User: The target is a MarR family transcriptional regulator from Acetobacteraceae: MTASAKRNNAETPKRTSRPDDSAPLVLQAFLPYRLSVVTEAVSGLFASRYQERFGISIAEWRVVAVVGEHVTQTTQEVIERTGMDRVRVSRAVIRLSDKGLLDRQPHPRDQRAQILRLTRQGQAIYRQIVPLAWELEAALAGALTDAERRQLDNILDKIGQRAKEIASGE

The starting binder is a nanobody: QVQLQESGGGLVQAGGSLRLSCVASGRTISDLTNVWFRQAPGKERKFVAAINGRNTFYAESVKGRFTISRDNAKNTVHLQMNSLKPEDTAVYYCHSPDSDRRKDYWGKGTQVTVSS

Folding the sequences together gives this model.
Amino acid sequence: MTASAKRNNAETPKRTSRPDDSAPLVLQAFLPYRLSVVTEAVSGLFASRYQERFGISIAEWRVVAVVGEHVTQTTQEVIERTGMDRVRVSRAVIRLSDKGLLDRQPHPRDQRAQILRLTRQGQAIYRQIVPLAWELEAALAGALTDAERRQLDNILDKIGQRAKEIASGE
Amino acid sequence: QVQLQESGGGLVQAGGSLRLSCVASGRTISDLTNVWFRQAPGKERKFVAAINGRNTFYAESVKGRFTISRDNAKNTVHLQMNSLKPEDTAVYYCHSPDSDRRKDYWGKGTQVTVSS
């Protein structure tokens, strides 16, 4: 019974217009899947280097990078600048604090927020991570011509913006 | 439109010094991270030094010999290179990622040649 659309197939021939339903999705040619595979490969390269040398995860590195770029940061600003969700940022902040790399103070007007600053040890780590990050980016970009690099930047911007538009345009 | 132009390259004997400059137009350089890369013939482009705000960063191979600095009044980034070695021979590129505009800016490069 639950397949009750059949009497109105002449009016809305969803079944007759679906010969494409028999065509399988080819993941290796599916753009969103390909993007995720490349992202995982790139992230894995960075993650292994940071863990091996400094004992920190990618999430922790992103927090260190954002806080190190600025004198101080709130937790909310870190969430915004990293694009990570609040739970992931909160866990990274706690782990960095436990490692002595990050200082936290309660925000005076928002008890859920914290003012974040790198410790002296955190600054020392930051100064070592930044050159490594630039070396790895340069190694990756070495596979690209200058023109391909510019095109990639533009393509990433277009796809990212389009995803936002589709998400909000409902 | 942001443009970066390097200068100050040349031929120098080992142990000598050079001062590279990168002049920016179209954007205030103090608002950006400013990076020097170098590329030897047949090799990958490699990180040399960076400056962001008051923070400076160096590749291990140049620590203690090279100093990166900024002159905000002239919108210029400098790379002071001392105790030069033949392995420092490369084309040196000025680079500035701009997260606000999601763009990477590169200069055309300046040749540094260190003879033994």
């Amino acid at each position: 019974m639950t397949a009750s659309a059949k009497r109105n197939n002449a009016e809305t021939p969803k079944r007759t217009s679906r010969p494409d339903d028999s065509a399988p999705l080819v993941l290796q040619a599916f753009l969103p899947y390909r993007l995720s595979v490349v992202t995982e490969a790139v992230s894995g390269l960075f993650a292994s280097r940071y863990q091996e040398r400094f004992g920190i995860s990618i999430a922790e590195w992103r927090v260190v990078a954002v806080v190190g770029e600025h004198v101080t940061q709130t937790t909310q600003e870190v969430i915004e600048r990293t694009g990570m969700d609040r739970v992931r940022v909160s866990r990274a902040v706690i782990r960095l604090s436990d490692k002595g790399l990050l200082d936290r103070q309660p925000h005076p007007r928002d008890q859920r927020a914290q003012i974040l600053r790198l410790t002296r040890q955190g600054q020392a780590i930051y100064r070592q991570i930044v050159p490594l990050a630039w070396e790895l980016e340069a190694a990756l970009a070495g596979a690209l011509t200058d023109a391909e690099r510019r095109q990639l930047d533009n393509i990433l911007d277009k796809i990212g913006q389009r995803a936002k538009e589709i998400a909000s345009g409902e | 439109q942001v443009q970066l132009q390097e200068s100050g390259g040349g031929l120098v004997q080992a142990g000598g010094s050079l001062r590279l400059s990168c002049v920016a137009s179209g954007r205030t350089i103090s608002d950006l991270t400013n990076v020097w890369f170098r590329q030897a013939p047949g090799k990958e482009r490699k990180f040399v030094a960076a400056i962001n705000g008051r923070n400076t960063f160096y590749a291990e191979s140049v620590k203690g010999r090279f100093t990166i600095s900024r002159d905000n009044a002239k919108n210029t980034v400098h790379l002071q290179m001392n105790s030069l070695k033949p392995e420092d021979t490369a084309v040196y590129y000025c680079h500035s990622p701009d997260s606000d505009r999601r763009k990477d800016y590169w200069g055309k490069g300046t040749q540094v040649t260190v003879s033994s």

Where do they meet?

Model: On target helices carrying Gly68 and Glu69, a stretch from Gln123 to Ala139 that includes Trp134, and another from Arg149 to Asp157. All structures and binding changes here are computed predictions, not observations. Numbering is sequential along each chain, with no antibody scheme. Changed residues are always the binder's, and the partners they touch are the target's.

User: The first candidate changes phenylalanine 57 to glycine, tyrosine 58 to serine and arginine 102 to phenylalanine. Phe57 rests against Tyr126, Arg127, Val130 and Pro131, Tyr58 grazes Pro131, and Arg102 lies against Asp157. Does it gain or lose affinity?

Model: It loses much predicted affinity, and no reliable pose emerges. Removing Phe57's broad contact may contribute, but the three changes cannot be separated.

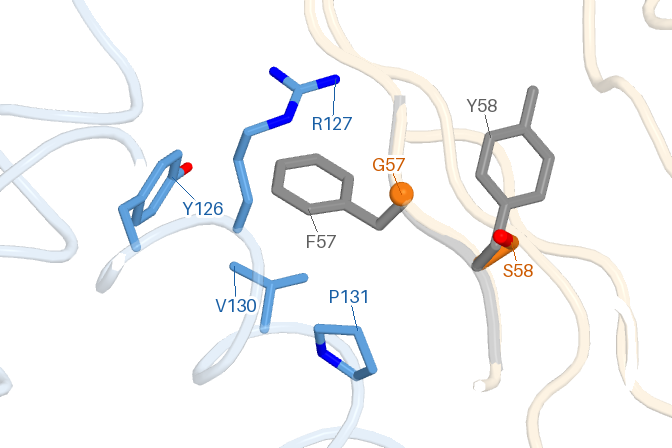
Phenylalanine 57 to glycine and tyrosine 58 to serine, overlaid on the earlier pose near Tyr126, Arg127, Val130 and Pro131, with old side chains gray, new ones orange and target residues blue. These views use one predicted model apiece and draw its polar contacts as dashes; the text goes by what most predictions agree on, which may be fewer bonds.

User: Val35, in CDR1, sits against Trp134. Explain what valine 35 to tyrosine does to binding.

Model: It severely impairs predicted binding, leaving the pose uncertain. A large ring probably crowds the space beside Trp134.

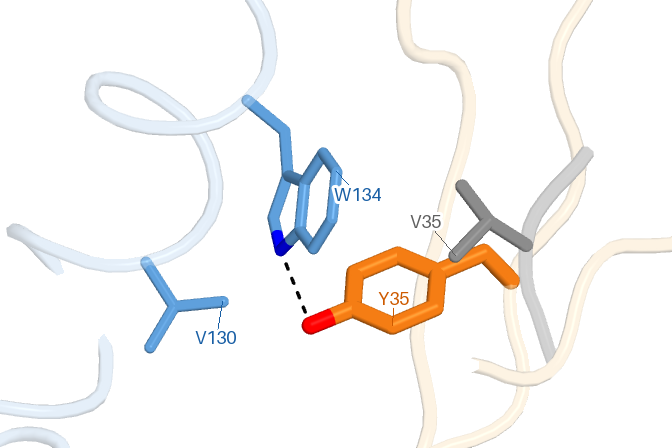
Valine 35 to tyrosine, near Val130 and Trp134.

User: In CDR3, Pro97 touches Trp134 and Arg102 touches Asp157. Do proline 97 to alanine and arginine 102 to proline improve affinity?

Model: No, predicted affinity drops. Without a dependable pose, contacts cannot explain why.

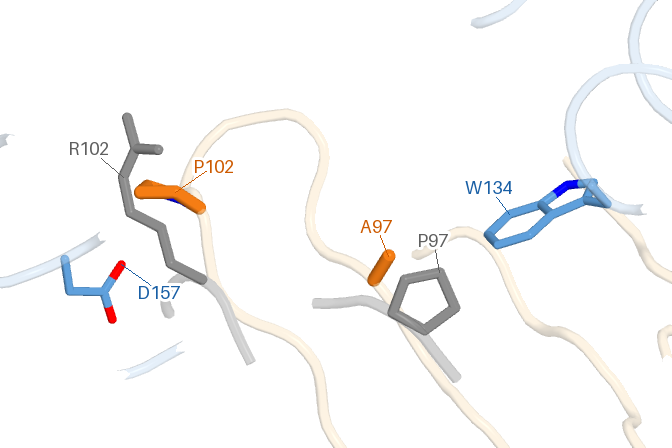
Proline 97 to alanine and arginine 102 to proline, with Trp134 and Asp157.

User: Next come asparagine 52 to glutamine, asparagine 55 to glutamine and lysine 103 to arginine. Asn52 brushes Glu69 and Tyr126, Asn55 hydrogen-bonds to Gly68's backbone, and Lys103 has no stable partner. Gain or loss?

Model: A predicted gain, making this the running best. Gln52 meets Glu69 and hydrogen-bonds to Tyr126, while Gln55 makes only light contacts. Arg103 lies against Asp153, hydrogen-bonds to Asn154 and forms a salt bridge with Asp157. Longer reach and arginine's multiple hydrogen-bond donors plausibly help, though no change is isolated.

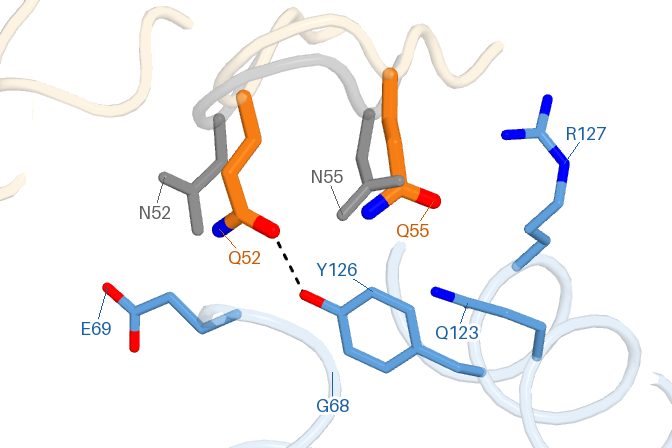
Asparagines 52 and 55 to glutamine, with Gly68, Glu69, Tyr126 and Arg127.

User: What does phenylalanine 57 to isoleucine do, given that CDR2 ring's contacts with Tyr126, Arg127, Val130 and Pro131?

Model: It leaves predicted binding about unchanged and is not kept. Isoleucine loses Tyr126 but holds the others, suggesting that hydrophobic bulk serves here without a ring.

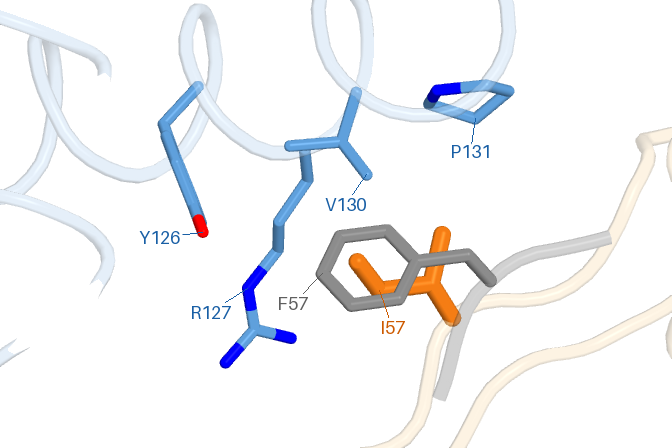
Phenylalanine 57 to isoleucine, with Tyr126, Arg127, Val130 and Pro131.

User: Pro97 now only skims Trp134. Does proline 97 to arginine improve affinity?

Model: Yes, predicted affinity improves greatly, and this becomes the running best. Arg97 lies against Trp134 and forms a salt bridge with Glu137. Its long, positively tipped chain seems to suit an aromatic ring beside an acid.

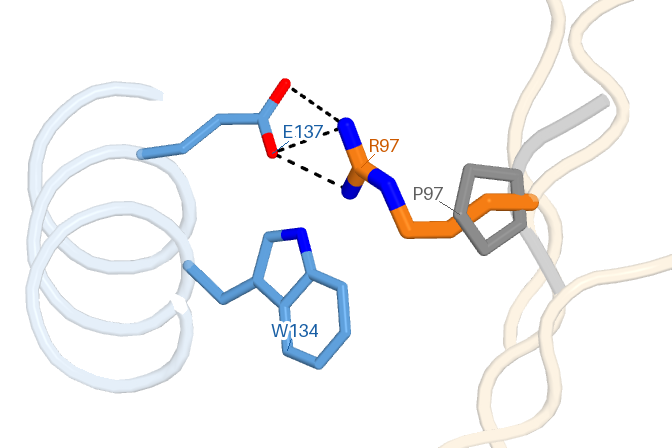
Proline 97 to arginine, with Trp134 and Glu137.

User: Arg102 now pairs with Asp157. Does arginine 102 to serine gain or lose affinity?

Model: It loses predicted affinity. Serine only brushes Asp153, and may be too small to offer anything in place of the salt bridge.

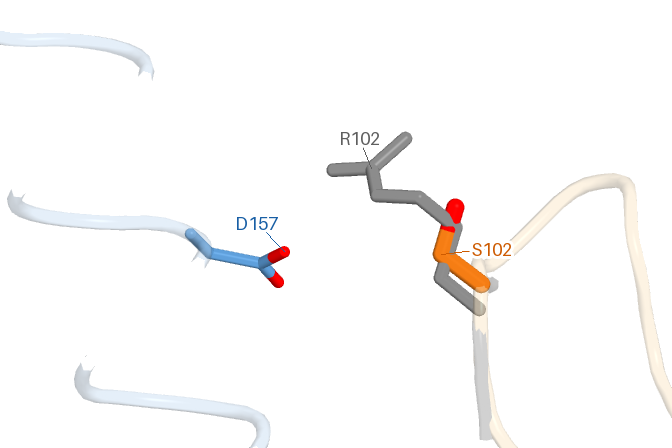
Arginine 102 to serine, near Asp157.

User: Val35 contacts Trp134, and Arg103 engages Asp153, Asn154 and Asp157. Explain the effect of valine 35 to lysine with arginine 103 to asparagine.

Model: They sharply impair predicted binding. Lys35 still meets Trp134, but the binder's Phe37 and Arg97 lose it, and Asn103 merely grazes Arg150. Both disturbed packing and the lost charge pair could contribute.

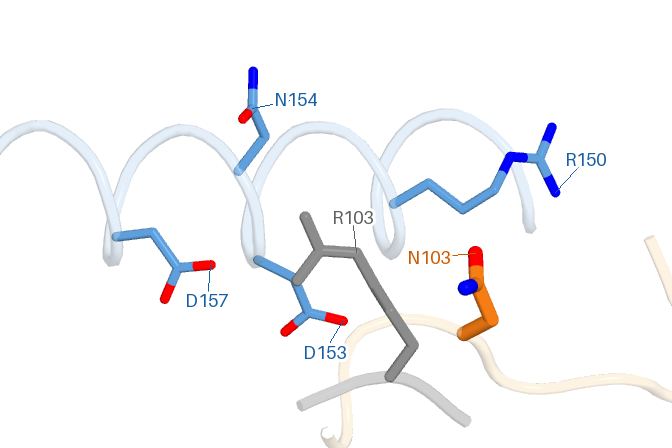
Arginine 103 to asparagine, with Arg150, Asp153, Asn154 and Asp157.

User: Do glycine 53 to asparagine, glutamine 55 to glutamate and arginine 97 to isoleucine improve affinity? Gly53 has no regular partner, Gln55 now bonds to Gly68's backbone, and Arg97 holds Trp134 and Glu137.

Model: No, predicted affinity drops steeply. Asn53 hydrogen-bonds to Glu69's backbone, Glu55 pairs with Arg127, and Ile97 keeps Trp134. Losing the Glu137 salt bridge may outweigh the new bonds.

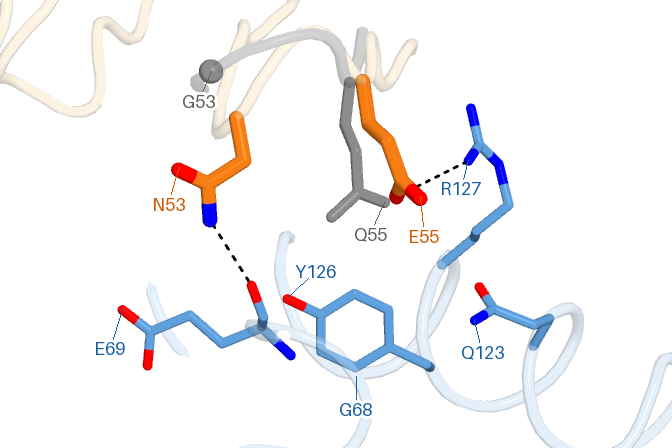
Glycine 53 to asparagine and glutamine 55 to glutamate, with Gly68, Glu69 and Arg127.

User: Thr56 makes a backbone hydrogen bond with Arg127. Asp104 pairs with Arg149 but sits near Glu137 and Asp153. Do threonine 56 to asparagine and aspartate 104 to threonine gain or lose affinity?

Model: They gain predicted affinity and enter the running best. Asn56 preserves the backbone bond, and Thr104 only skims Arg149. Relief from repulsion between acids may be worth more than the salt bridge, though neither change is tested alone.

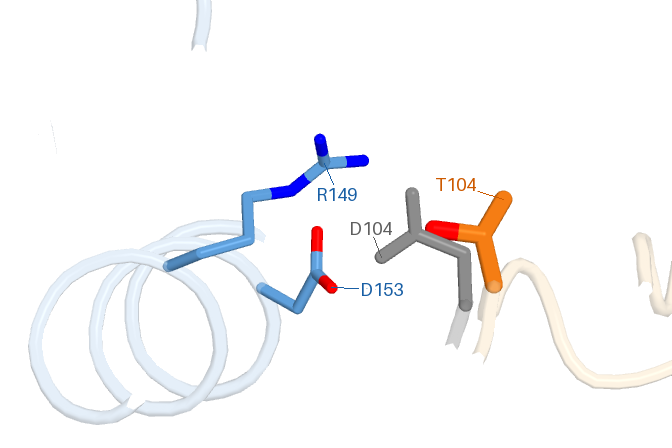
Aspartate 104 to threonine, with Arg149 and Asp153.

User: What does arginine 97 to valine do, where arginine meets Trp134 and Glu137?

Model: It badly impairs predicted binding. Valine holds neither partner, probably because it is short and uncharged. A new hydrogen bond from the binder's Thr104 to Arg149 does not compensate.

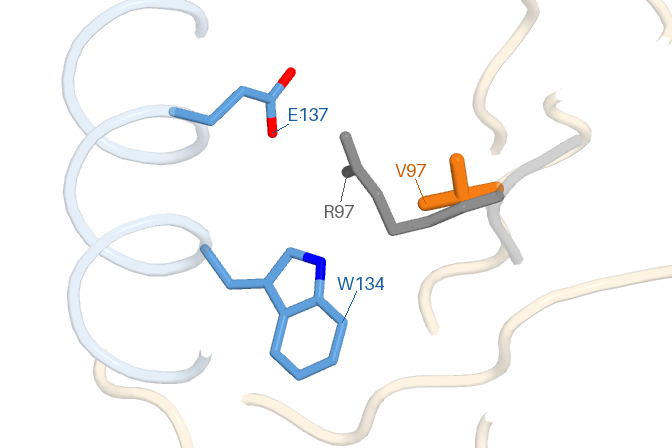
Arginine 97 to valine, with Trp134 and Glu137.

User: Gln52 bonds to Tyr126, Arg102 pairs with Asp157, and Thr104 brushes Arg149. Do glutamine 52 to glutamate, arginine 102 to glutamine and threonine 104 to glycine improve affinity?

Model: No, predicted affinity falls. Glu52 loses its bond and sits near the like-charged Glu69, Gln102 just grazes Asp157, and Gly104 has no lasting contact. Shifting toward negative charge likely suits this acidic surface poorly.

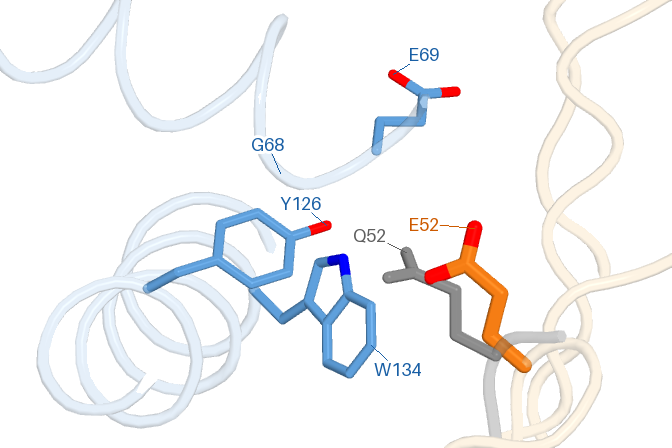
Glutamine 52 to glutamate, with Glu69 and Tyr126.

User: Consider phenylalanine 57 to glutamine, arginine 103 to asparagine and threonine 104 to aspartate. Phe57 covers Tyr126, Arg127 and Val130, Arg103 engages Asp153, Asn154 and Asp157, and Thr104 skims Arg149. Gain or loss?

Model: A large predicted loss. Gln57 keeps only Val130 and Asn103 finds no stable partner. These losses probably outweigh Asp104's restored salt bridge with Arg149.

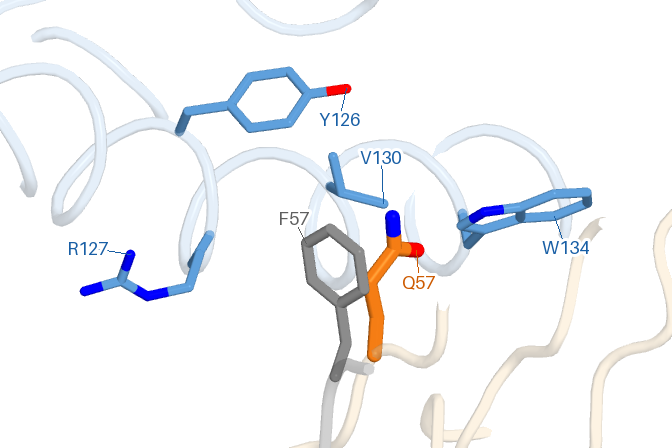
Phenylalanine 57 to glutamine, with Tyr126, Arg127, Val130 and Trp134.

User: Explain what arginine 102 to tyrosine does, given arginine's pairing with Asp157.

Model: It leaves predicted binding roughly level, so the running best stands. Tyr102 only brushes Asp153, while the binder's Ser99 gains a hydrogen bond to Glu69. The salt bridge therefore seems replaceable, although tyrosine's own contacts do not explain why it fares better than serine.

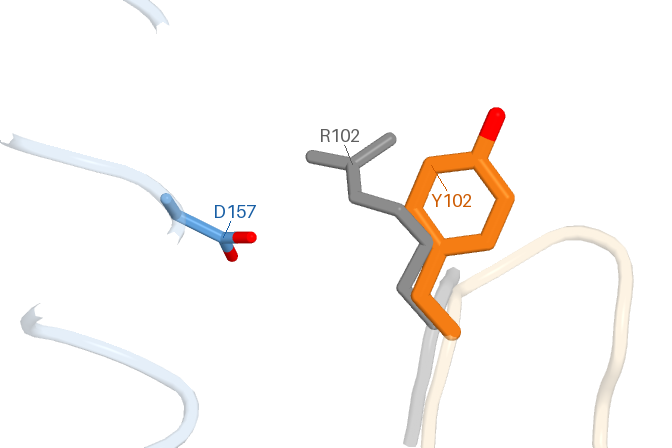
Arginine 102 to tyrosine, near Asp157.

User: Do phenylalanine 57 to valine, arginine 97 to tryptophan and serine 99 to leucine improve affinity? Phe57 covers Tyr126, Arg127 and Val130, Arg97 holds Trp134 and Glu137, and Ser99 grazes Glu69.

Model: No, predicted affinity drops heavily, with no trustworthy pose. Removing Arg97's charge is a plausible contributor, but the blame cannot be assigned.

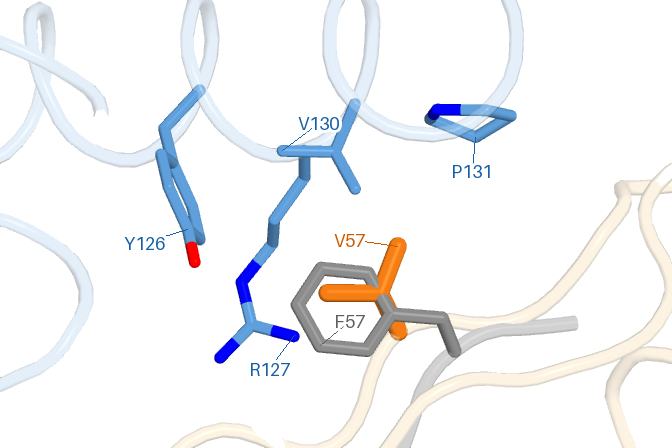
Phenylalanine 57 to valine, with Tyr126, Arg127, Val130 and Pro131.

User: Starting again from Arg97 against Trp134 and Glu137, does arginine 97 to leucine gain or lose affinity?

Model: It loses predicted affinity, though less than valine does. Leucine reaches Trp134 but cannot pair with Glu137, suggesting that packing and charge both count.

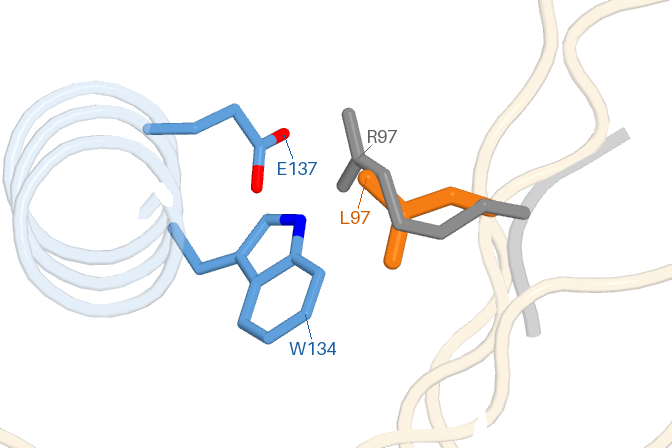
Arginine 97 to leucine, with Trp134 and Glu137.

User: Val35 touches Trp134, Ser99 grazes Glu69, and Arg102 pairs with Asp157. What do valine 35 to phenylalanine, serine 99 to tyrosine and arginine 102 to asparagine do?

Model: They strongly impair predicted binding. Phe35 meets Trp134, but the binder's Thr33 and Phe37 lose it. Tyr99 only skims Trp134, and Asn102 brushes Asp153 and Asp157. Crowding at position 35 would fit the earlier tyrosine result, though the other changes may contribute.

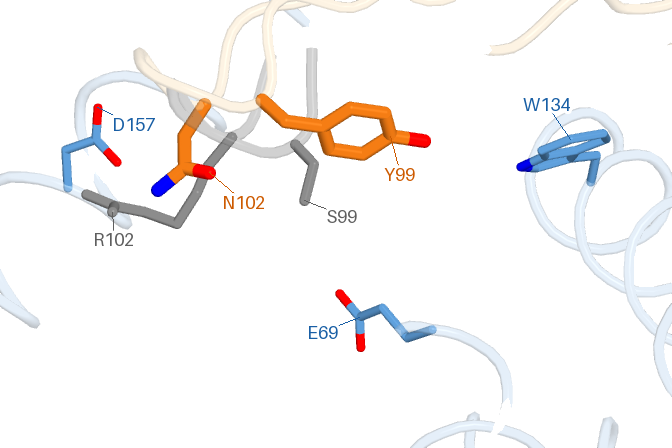
Serine 99 to tyrosine and arginine 102 to asparagine, with Glu69, Trp134 and Asp157.

User: Which design is best overall?

Model: The one carrying Gln52, Gln55, Asn56, Arg97, Arg103 and Thr104, which has a confidently modelled interface and is predicted to bind far better than the start: QVQLQESGGGLVQAGGSLRLSCVASGRTISDLTNVWFRQAPGKERKFVAAIQGRQNFYAESVKGRFTISRDNAKNTVHLQMNSLKPEDTAVYYCHSRDSDRRRTYWGKGTQVTVSS

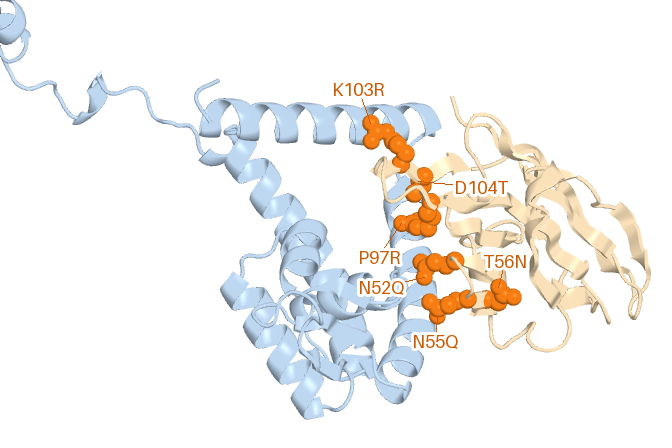
The final complex, with the target pale blue, the binder pale orange and side chains that differ from the start as orange spheres.

User: What does this target want from a binder?

Model: The predictions favor close packing around the target's Trp134, supplied by the binder's Thr33, Val35, Phe37, Phe47 and Ala50. Arginine at binder position 97 has the clearest support, meeting both Trp134 and Glu137. Position 57 suits a sizeable hydrophobic side chain, phenylalanine or isoleucine, against the target's Arg127 and Val130.

They also favor arginine at 103 facing the target's Asp153 and Asp157, and arginine or tyrosine, rather than serine, at 102. Neutral polar residues fit at 52, 55, 56 and 104, although the evidence for these and for 103 comes from combined changes.

The things to avoid, by these predictions, are larger side chains at 35, uncharged replacements at 97, shortening 103, and acids facing the target's own acids, even when they bring a salt bridge.